# Fitting a minibinder to the loops of a diheme cytochrome c

A protein surface made mostly of loops poses an awkward chemical problem. Exposed backbone groups and charged side chains sit among aromatic rings, and a binder has to cover the nonpolar patches without leaving polar groups cut off from water and unpaired. The surface here belongs to a diheme cytochrome c from Pseudomonadota, and the binder is a 63-residue miniprotein. Every structure and outcome below is a model's prediction, and none has been checked by experiment.

Target sequence: MTKLSKPLCALLLLAGLATQSAQADELRPAGHNATWQKECGTCHVAYPPSLLPAASWREMMNTLDRHFGTDASLEAAQAKEILNFLTANAGRRAALDRDGKPLQRITETNWFRHEHDEVPARLWKDARVKSPANCAACHQKAEAGDYSERSLRLPR

Starting binder sequence: MELTPEEFRAKVAAEYREGSKAAHRELYQRMANGESDEDGIFKSATFYIETSAGTHKIKVEPI

A model of the two together, with the target as the first chain:
Amino acid sequence: MTKLSKPLCALLLLAGLATQSAQADELRPAGHNATWQKECGTCHVAYPPSLLPAASWREMMNTLDRHFGTDASLEAAQAKEILNFLTANAGRRAALDRDGKPLQRITETNWFRHEHDEVPARLWKDARVKSPANCAACHQKAEAGDYSERSLRLPR
Amino acid sequence: MELTPEEFRAKVAAEYREGSKAAHRELYQRMANGESDEDGIFKSATFYIETSAGTHKIKVEPI
């Protein structure tokens, strides 16, 4: 009699489907946006949206004409599309400067400093690094959004 | 063919945007080449960009 085998097969199939969903939500930006990748990746790598909260992305997108000394202004439709993508995939940690305003520089966030607190001070000054904003100096696949330790190579 | 004042300002604005973006890309190239300020950490660079309205001095920072 095969009653137990039928329910068992159905249960196993459902379990397999559940595991696929979990991977998509935690390891990369939810969805991909070609406009964001093209426009935000023109001068530097396009940083993952989870690195700043929504308030910071909103402030950044409202001040693109003075984006760290650069006029990175976009057409309104593109800016709206990118802002929607950024805010939908934003980090949950508050990131405020000392005046209580939304922080725009990822390398100044408490999260960034904590994640890199084991980096020797001399390495930040190394000729191959020179700035904590130079993610690709250590994260060899930063352009692909891969910041895992297996893609990490510190300058010698 | 002559540009209206509005068309000229739009041309200059577009030239400024492209020049400032090129400067930002060059900033990241200078970091990759090991160019530093006096303290060893690269904080900013000054660029001169050209538009139809003349030369513009800008200061660009890594993000």

The binder's first helix lies along target residues Thr42 to His44 and Thr70 to Ser73. A binder loop meets the stretch from Trp124 to Lys130, and the binder's C-terminal tail reaches Phe68 and Arg105. Each variant is compared with the baseline, the best design so far, which at first is the starting sequence.

## The first helix near Thr70 and Asp71

What does Y16Q do in the binder's first helix?

The substitution is predicted to be deleterious. Tyr16 packs against the target's Asp71, whereas glutamine makes no lasting contact with the target. Although glutamine could in principle hydrogen-bond to an aspartate, the broad, rigid ring probably covers this spot better than a flexible amide can. The baseline keeps its tyrosine.

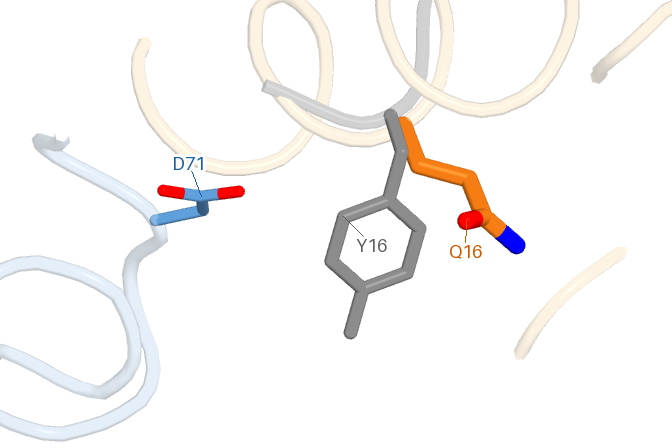
Y16Q is shown beside target Asp71, with the old side chain in gray, the new one in orange and target residues in blue. In every panel, a dashed line is a polar contact in that particular model; the description keeps to bonds found in a majority of the models.

How does H24W fare, two turns farther along the helix?

By the model, this variant is far less likely to bind. His24 rests on the target's Cys43 and Thr70 and forms a hydrogen bond with Thr70. With tryptophan in its place, the binder can no longer be positioned with confidence, so there are no reliable new contacts to examine. The double ring may simply need more room than the two target loops leave. The variant is dropped.

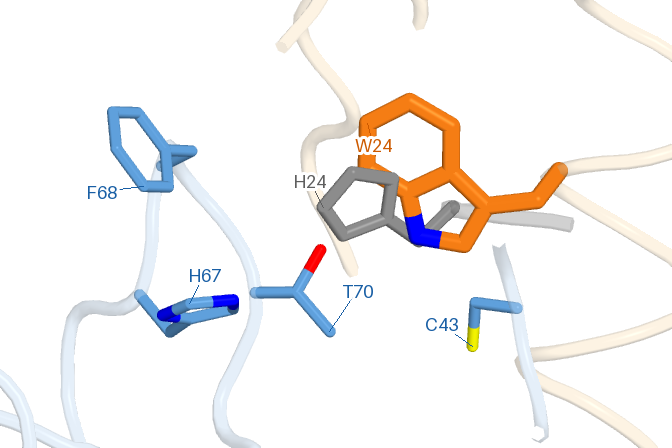
H24W is shown with target Cys43, His67, Phe68 and Thr70.

## The binder's loop and helix, from Lys130 to Cys43

What follows from I41L in the binder's loop?

The predicted effect is neutral. Leucine packs against the target's Trp124 and Lys125 just as isoleucine does, as might be expected of a hydrophobic isomer. Elsewhere, binder Met31 comes to touch Asn134 and the backbone of binder Asp39 gains a hydrogen bond to Lys125. These additions bring no clear advantage, and the baseline stays as it is.

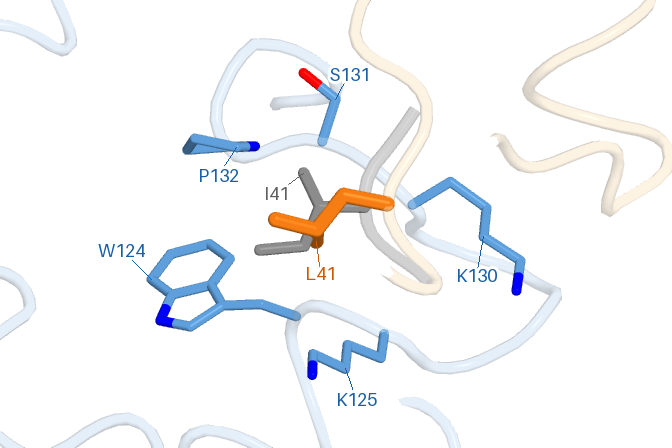
I41L is shown with target Trp124, Lys125, Lys130, Ser131 and Pro132.

What happens with H24A, back in the helix?

The model makes this variant more likely to bind. Alanine still packs on the target's Cys43 and Thr70, though it cannot form the histidine's hydrogen bond, and binder Tyr28 now reaches Cys43 as well. Taken with the tryptophan result, this suggests that a close fit matters more here than that hydrogen bond. Alanine also favors helices, which may help. H24A enters the baseline.

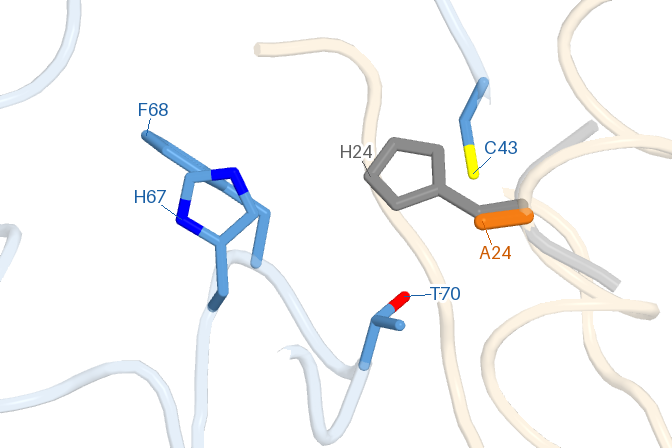
H24A is shown with target Cys43, His67, Phe68 and Thr70.

Does F42L, in the loop, make a difference?

It is predicted to be neutral. Phe42 packs against the target's Lys130, and the two residues also share a backbone hydrogen bond. Leucine keeps the bond and gives up the packing, while neighboring binder Ile41 picks up contact with Lys125 and Lys130. The ring seems dispensable, perhaps because its neighbor compensates. The baseline retains Phe42.

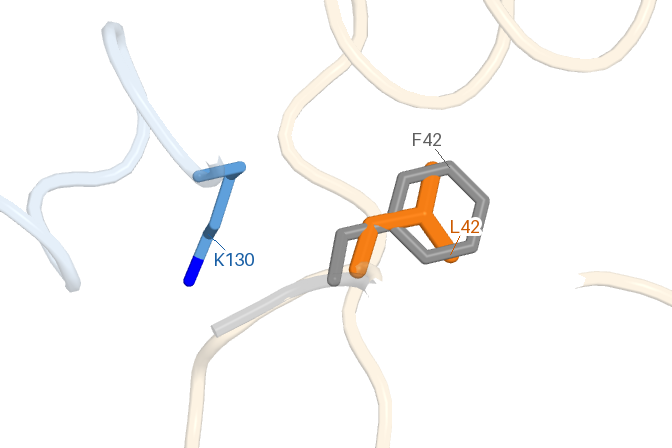
F42L is shown beside target Lys130.

## The C-terminal residue

What comes of I63A, at the very end of the binder?

This substitution is predicted to be beneficial. Ile63 packs against the target's His44, Tyr47 and Phe68. Of these, alanine keeps only Phe68, but its backbone gains a hydrogen bond to Arg105. A smaller side chain may let the end of the chain settle where it can pair with the arginine, a trade that seems worth some lost packing. I63A joins H24A in the baseline.

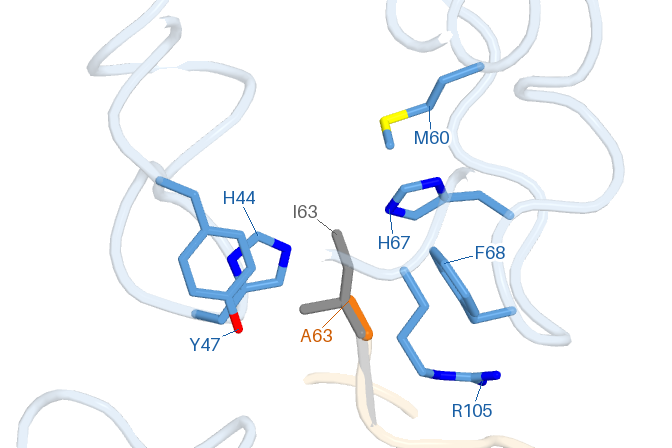
I63A is shown with target His44, Tyr47, Met60, His67, Phe68 and Arg105.

## The later turns of the helix and the adjoining loop

How does the design respond to R25F in the helix?

It becomes much less likely to bind, according to the model. Arg25 lies against the target's Thr42 and Cys43, while the phenylalanine variant yields no trustworthy arrangement of the complex. Arginine can lay its flexible chain on a surface and leave its charged tip in water, which a rigid nonpolar ring cannot imitate. That is a possible cause, but no new contacts are available to support it. Arg25 stays.

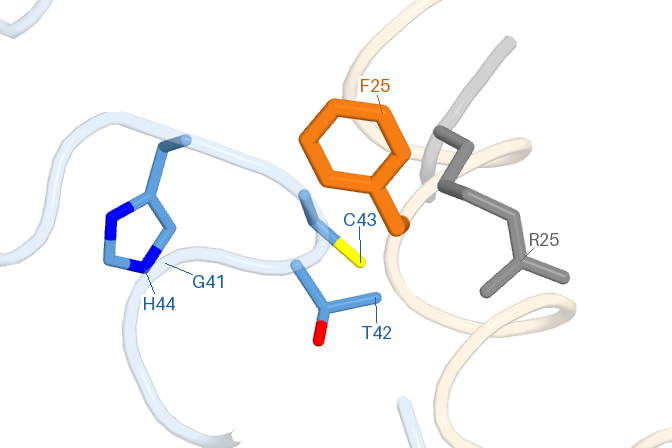
R25F is laid onto the earlier design's pose, with target Gly41, Thr42, Cys43 and His44.

What about R25V together with M31I, both in the helix?

The pair is predicted to be strongly deleterious. In the baseline, Arg25 meets the target's Thr42 and Cys43, and Met31 packs on Ser131 and Asn134. Once both are replaced, the binder's placement becomes uncertain. Valine and isoleucine branch close to the backbone, so they have less reach and suit a helix less well than the residues they replace. Either substitution could be responsible, and neither is kept.

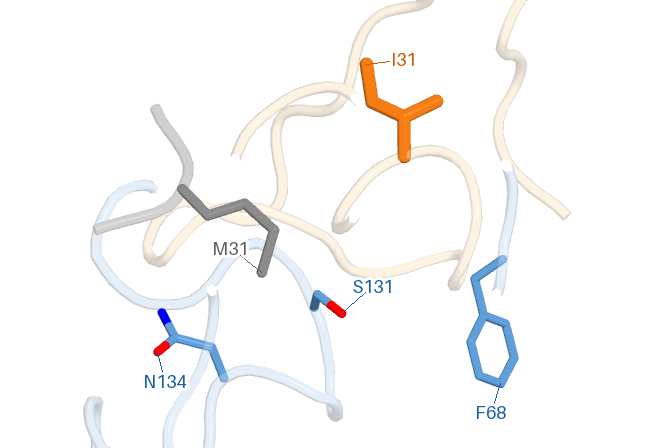
M31I is laid onto the earlier design's pose, with target Phe68, Ser131 and Asn134.

What results when I41E in the loop is combined with I49V in the first strand?

By the model, binding is about as likely as before. Ile41 packs on the target's Trp124 in this baseline, and glutamate touches Pro132 instead, forming no salt bridge with the nearby lysines. Binder position 49 has no persistent target contact as either isoleucine or valine. The loop appears able to accommodate a charge, though the two effects cannot be separated. The baseline is unchanged.

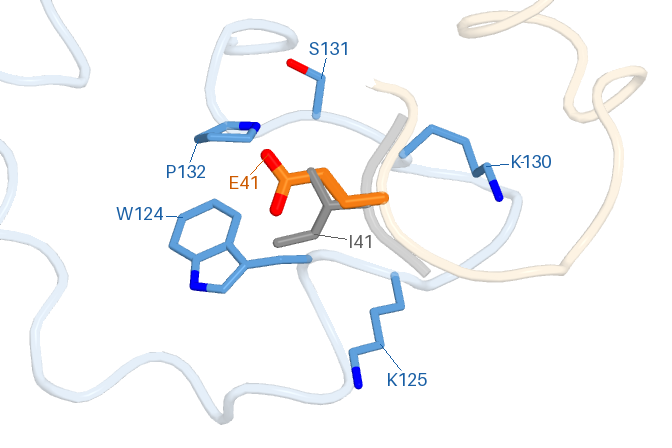
I41E is shown with target Trp124, Lys125, Lys130, Ser131 and Pro132.

What is the effect of M31H alone, near the end of the helix?

The model predicts a strongly deleterious effect. Methionine packs on the target's Ser131 and Asn134. Histidine keeps the Asn134 contact and adds hydrogen bonds to that residue and to the backbone of Val129. Meanwhile, binder Ala24 loses touch with Cys43, and the backbone of binder Glu38 loses its bond to Lys130.

New hydrogen bonds need not be a net gain, since the groups involved must first give up water. A pliable, nonpolar methionine probably fits this spot better than a stiff polar ring, and Met31 remains.

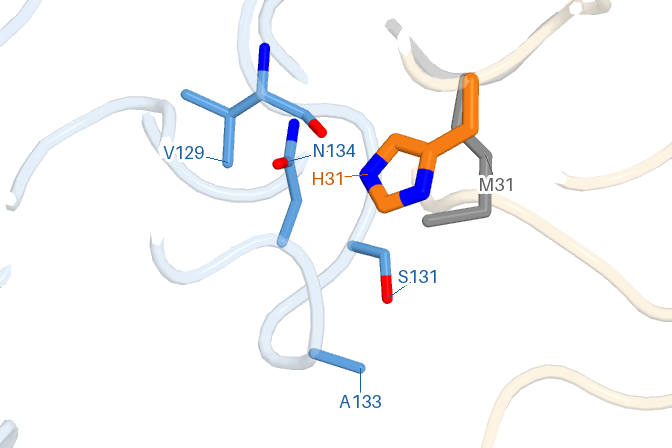
M31H is shown with target Val129, Ser131, Ala133 and Asn134.

## The tail and loop around Lys130 and Ser131

Where does P62A, in the tail, leave the design?

Its predicted chance of binding is essentially unchanged. Alanine preserves the backbone hydrogen bond to the target's Arg105 but lacks the proline's packing on Ser131. The bond from binder Glu38 to Lys130 also disappears, so that loss alone is unlikely to explain the M31H result. Position 62 seems to contribute mainly through its backbone, and the proline is left in place.

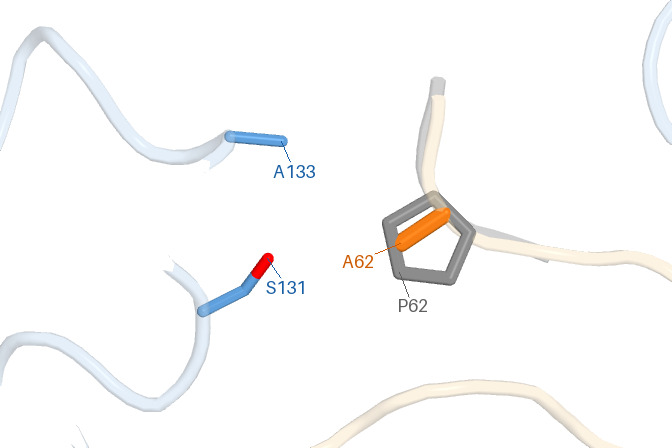
P62A is shown with target Ser131 and Ala133.

Does S36G in the loop alter the outlook?

The substitution comes out neutral in the prediction. Ser36 rests against the target's Lys130, and glycine, having no side chain, makes no regular contact. This small patch of packing apparently contributes little. The baseline keeps Ser36.

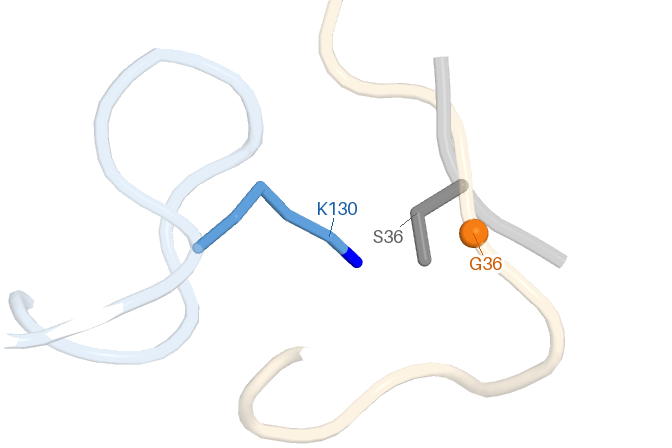
S36G is shown beside target Lys130.

What happens when I41L and F42L are made together?

This variant is more likely to bind, by the model. Where Ile41 touches only the target's Trp124, Leu41 packs on Trp124, Lys125 and Lys130. Leu42 keeps the backbone hydrogen bond to Lys130 while giving up the phenylalanine's packing. The backbone of binder Asp39 gains a bond to Lys125, and that of Glu38 loses its bond to Lys130.

Lysine has a long hydrocarbon stem, which makes it a reasonable partner for leucine. Each substitution alone is predicted to be neutral on an earlier baseline, so the gain may come from the pairing or from the substitutions adopted since. Both leucines are carried forward.

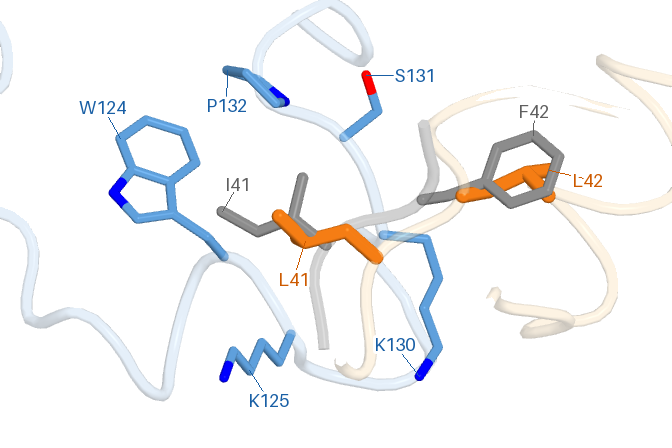
I41L and F42L are shown with target Trp124, Lys125, Lys130, Ser131 and Pro132.

## The contacts around Cys43 and Phe68

How do A24N in the helix and E35K in the loop fare as a pair?

Together they leave the design far less likely to bind in the model. Ala24 now packs on the target's Thr70 alone, and asparagine touches both Thr70 and Cys43. Glu35 only grazes Lys130, and lysine in its place makes no stable contact. The whole binder shifts, losing Ser36's packing on Lys130 and the backbone hydrogen bonds from Asp39 to Lys125 and from Gly40 to Lys130.

Asparagine may crowd a spot that suits alanine, or the new positive charge may be repelled by the target's lysines. This variant cannot distinguish the two explanations, and both substitutions are discarded.

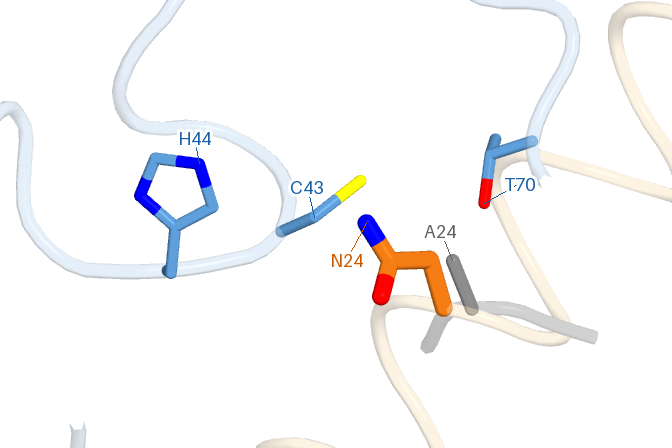
A24N is shown with target Cys43, His44 and Thr70.

What does Y28K do in the helix?

A deleterious effect is predicted. Tyr28 packs on the target's Cys43 and His44, whereas lysine merely brushes Cys43 and Glu143. Binder Ala24 also loses contact with Thr70. New packing of binder Val60 on Thr70 and Pro62 on Ser131 does not make up the difference. A flat ring probably covers this patch better than a thin, charged chain, and Tyr28 is retained.

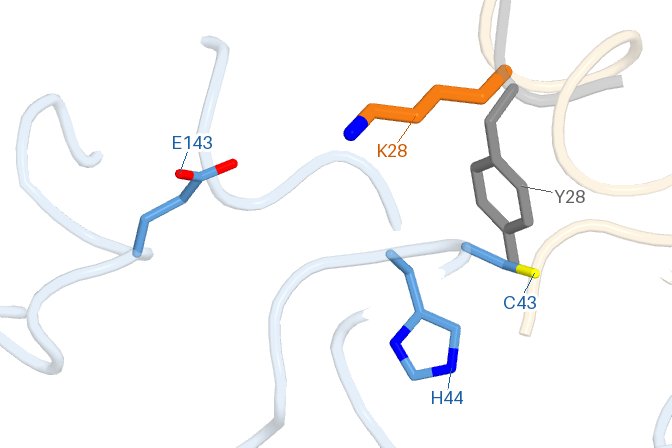
Y28K is shown with target Cys43, His44 and Glu143.

And how does E61Y play out in the tail?

The model finds the variant neither more nor less likely to bind. Glu61 forms a backbone hydrogen bond with the target's Phe68 and a salt bridge with Arg105. Tyrosine keeps the backbone bond and exchanges the salt bridge for packing on Phe68. The two kinds of side-chain contact may be of similar value, or both may matter less than the backbone pairing. Glu61 stays in the baseline.

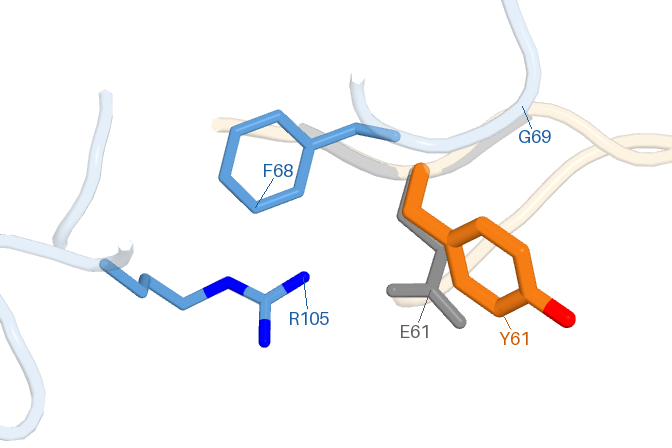
E61Y is shown with target Phe68, Gly69 and Arg105.

## What this target wants from a binder

The best design overall carries H24A, I41L, F42L and I63A. By the model, it is far more likely to bind than the starting design, and its interface is predicted with confidence.

Final binder sequence: MELTPEEFRAKVAAEYREGSKAAARELYQRMANGESDEDGLLKSATFYIETSAGTHKIKVEPA

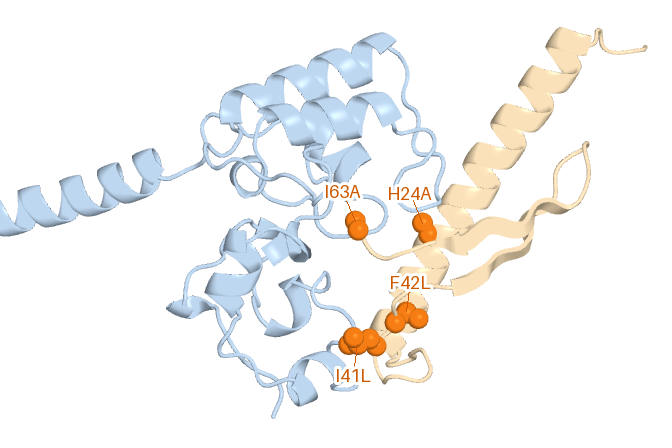
The whole final complex is shown with the target in pale blue, the binder in pale orange and the side chains that differ from the start as orange spheres.

Along the binder's helix, the predictions favor tyrosine at position 16 against the target's Asp71, a small alanine at 24 against Thr70, tyrosine at 28 over Cys43 and His44, and a flexible methionine at 31 by Ser131 and Asn134. They also favor keeping Arg25, although it makes no steady contact in the final complex. Binder Arg17 and Ser20 contact the target's Thr70 to Ser73 loop, but no variant tests them.

In the binder's loop, the favored arrangement is a pair of leucines at 41 and 42. Leu41 packs on Trp124 and the target's lysines, while the backbone at 39, 40 and 42 hydrogen-bonds to Lys125 or Lys130. The tail likewise uses its backbone to meet Phe68 and Arg105, with some freedom of side chain at 61 and 62 and a preference for alanine over isoleucine at 63.

The predictions argue against a bulky residue at 24, phenylalanine at 25, histidine at 31, and replacing the tyrosine at 16 with glutamine or the one at 28 with lysine. They also disfavor the combinations R25V with M31I and A24N with E35K. Overall, they favor a closely fitted helix and well-paired backbone, and an added contact does not reliably make a better design.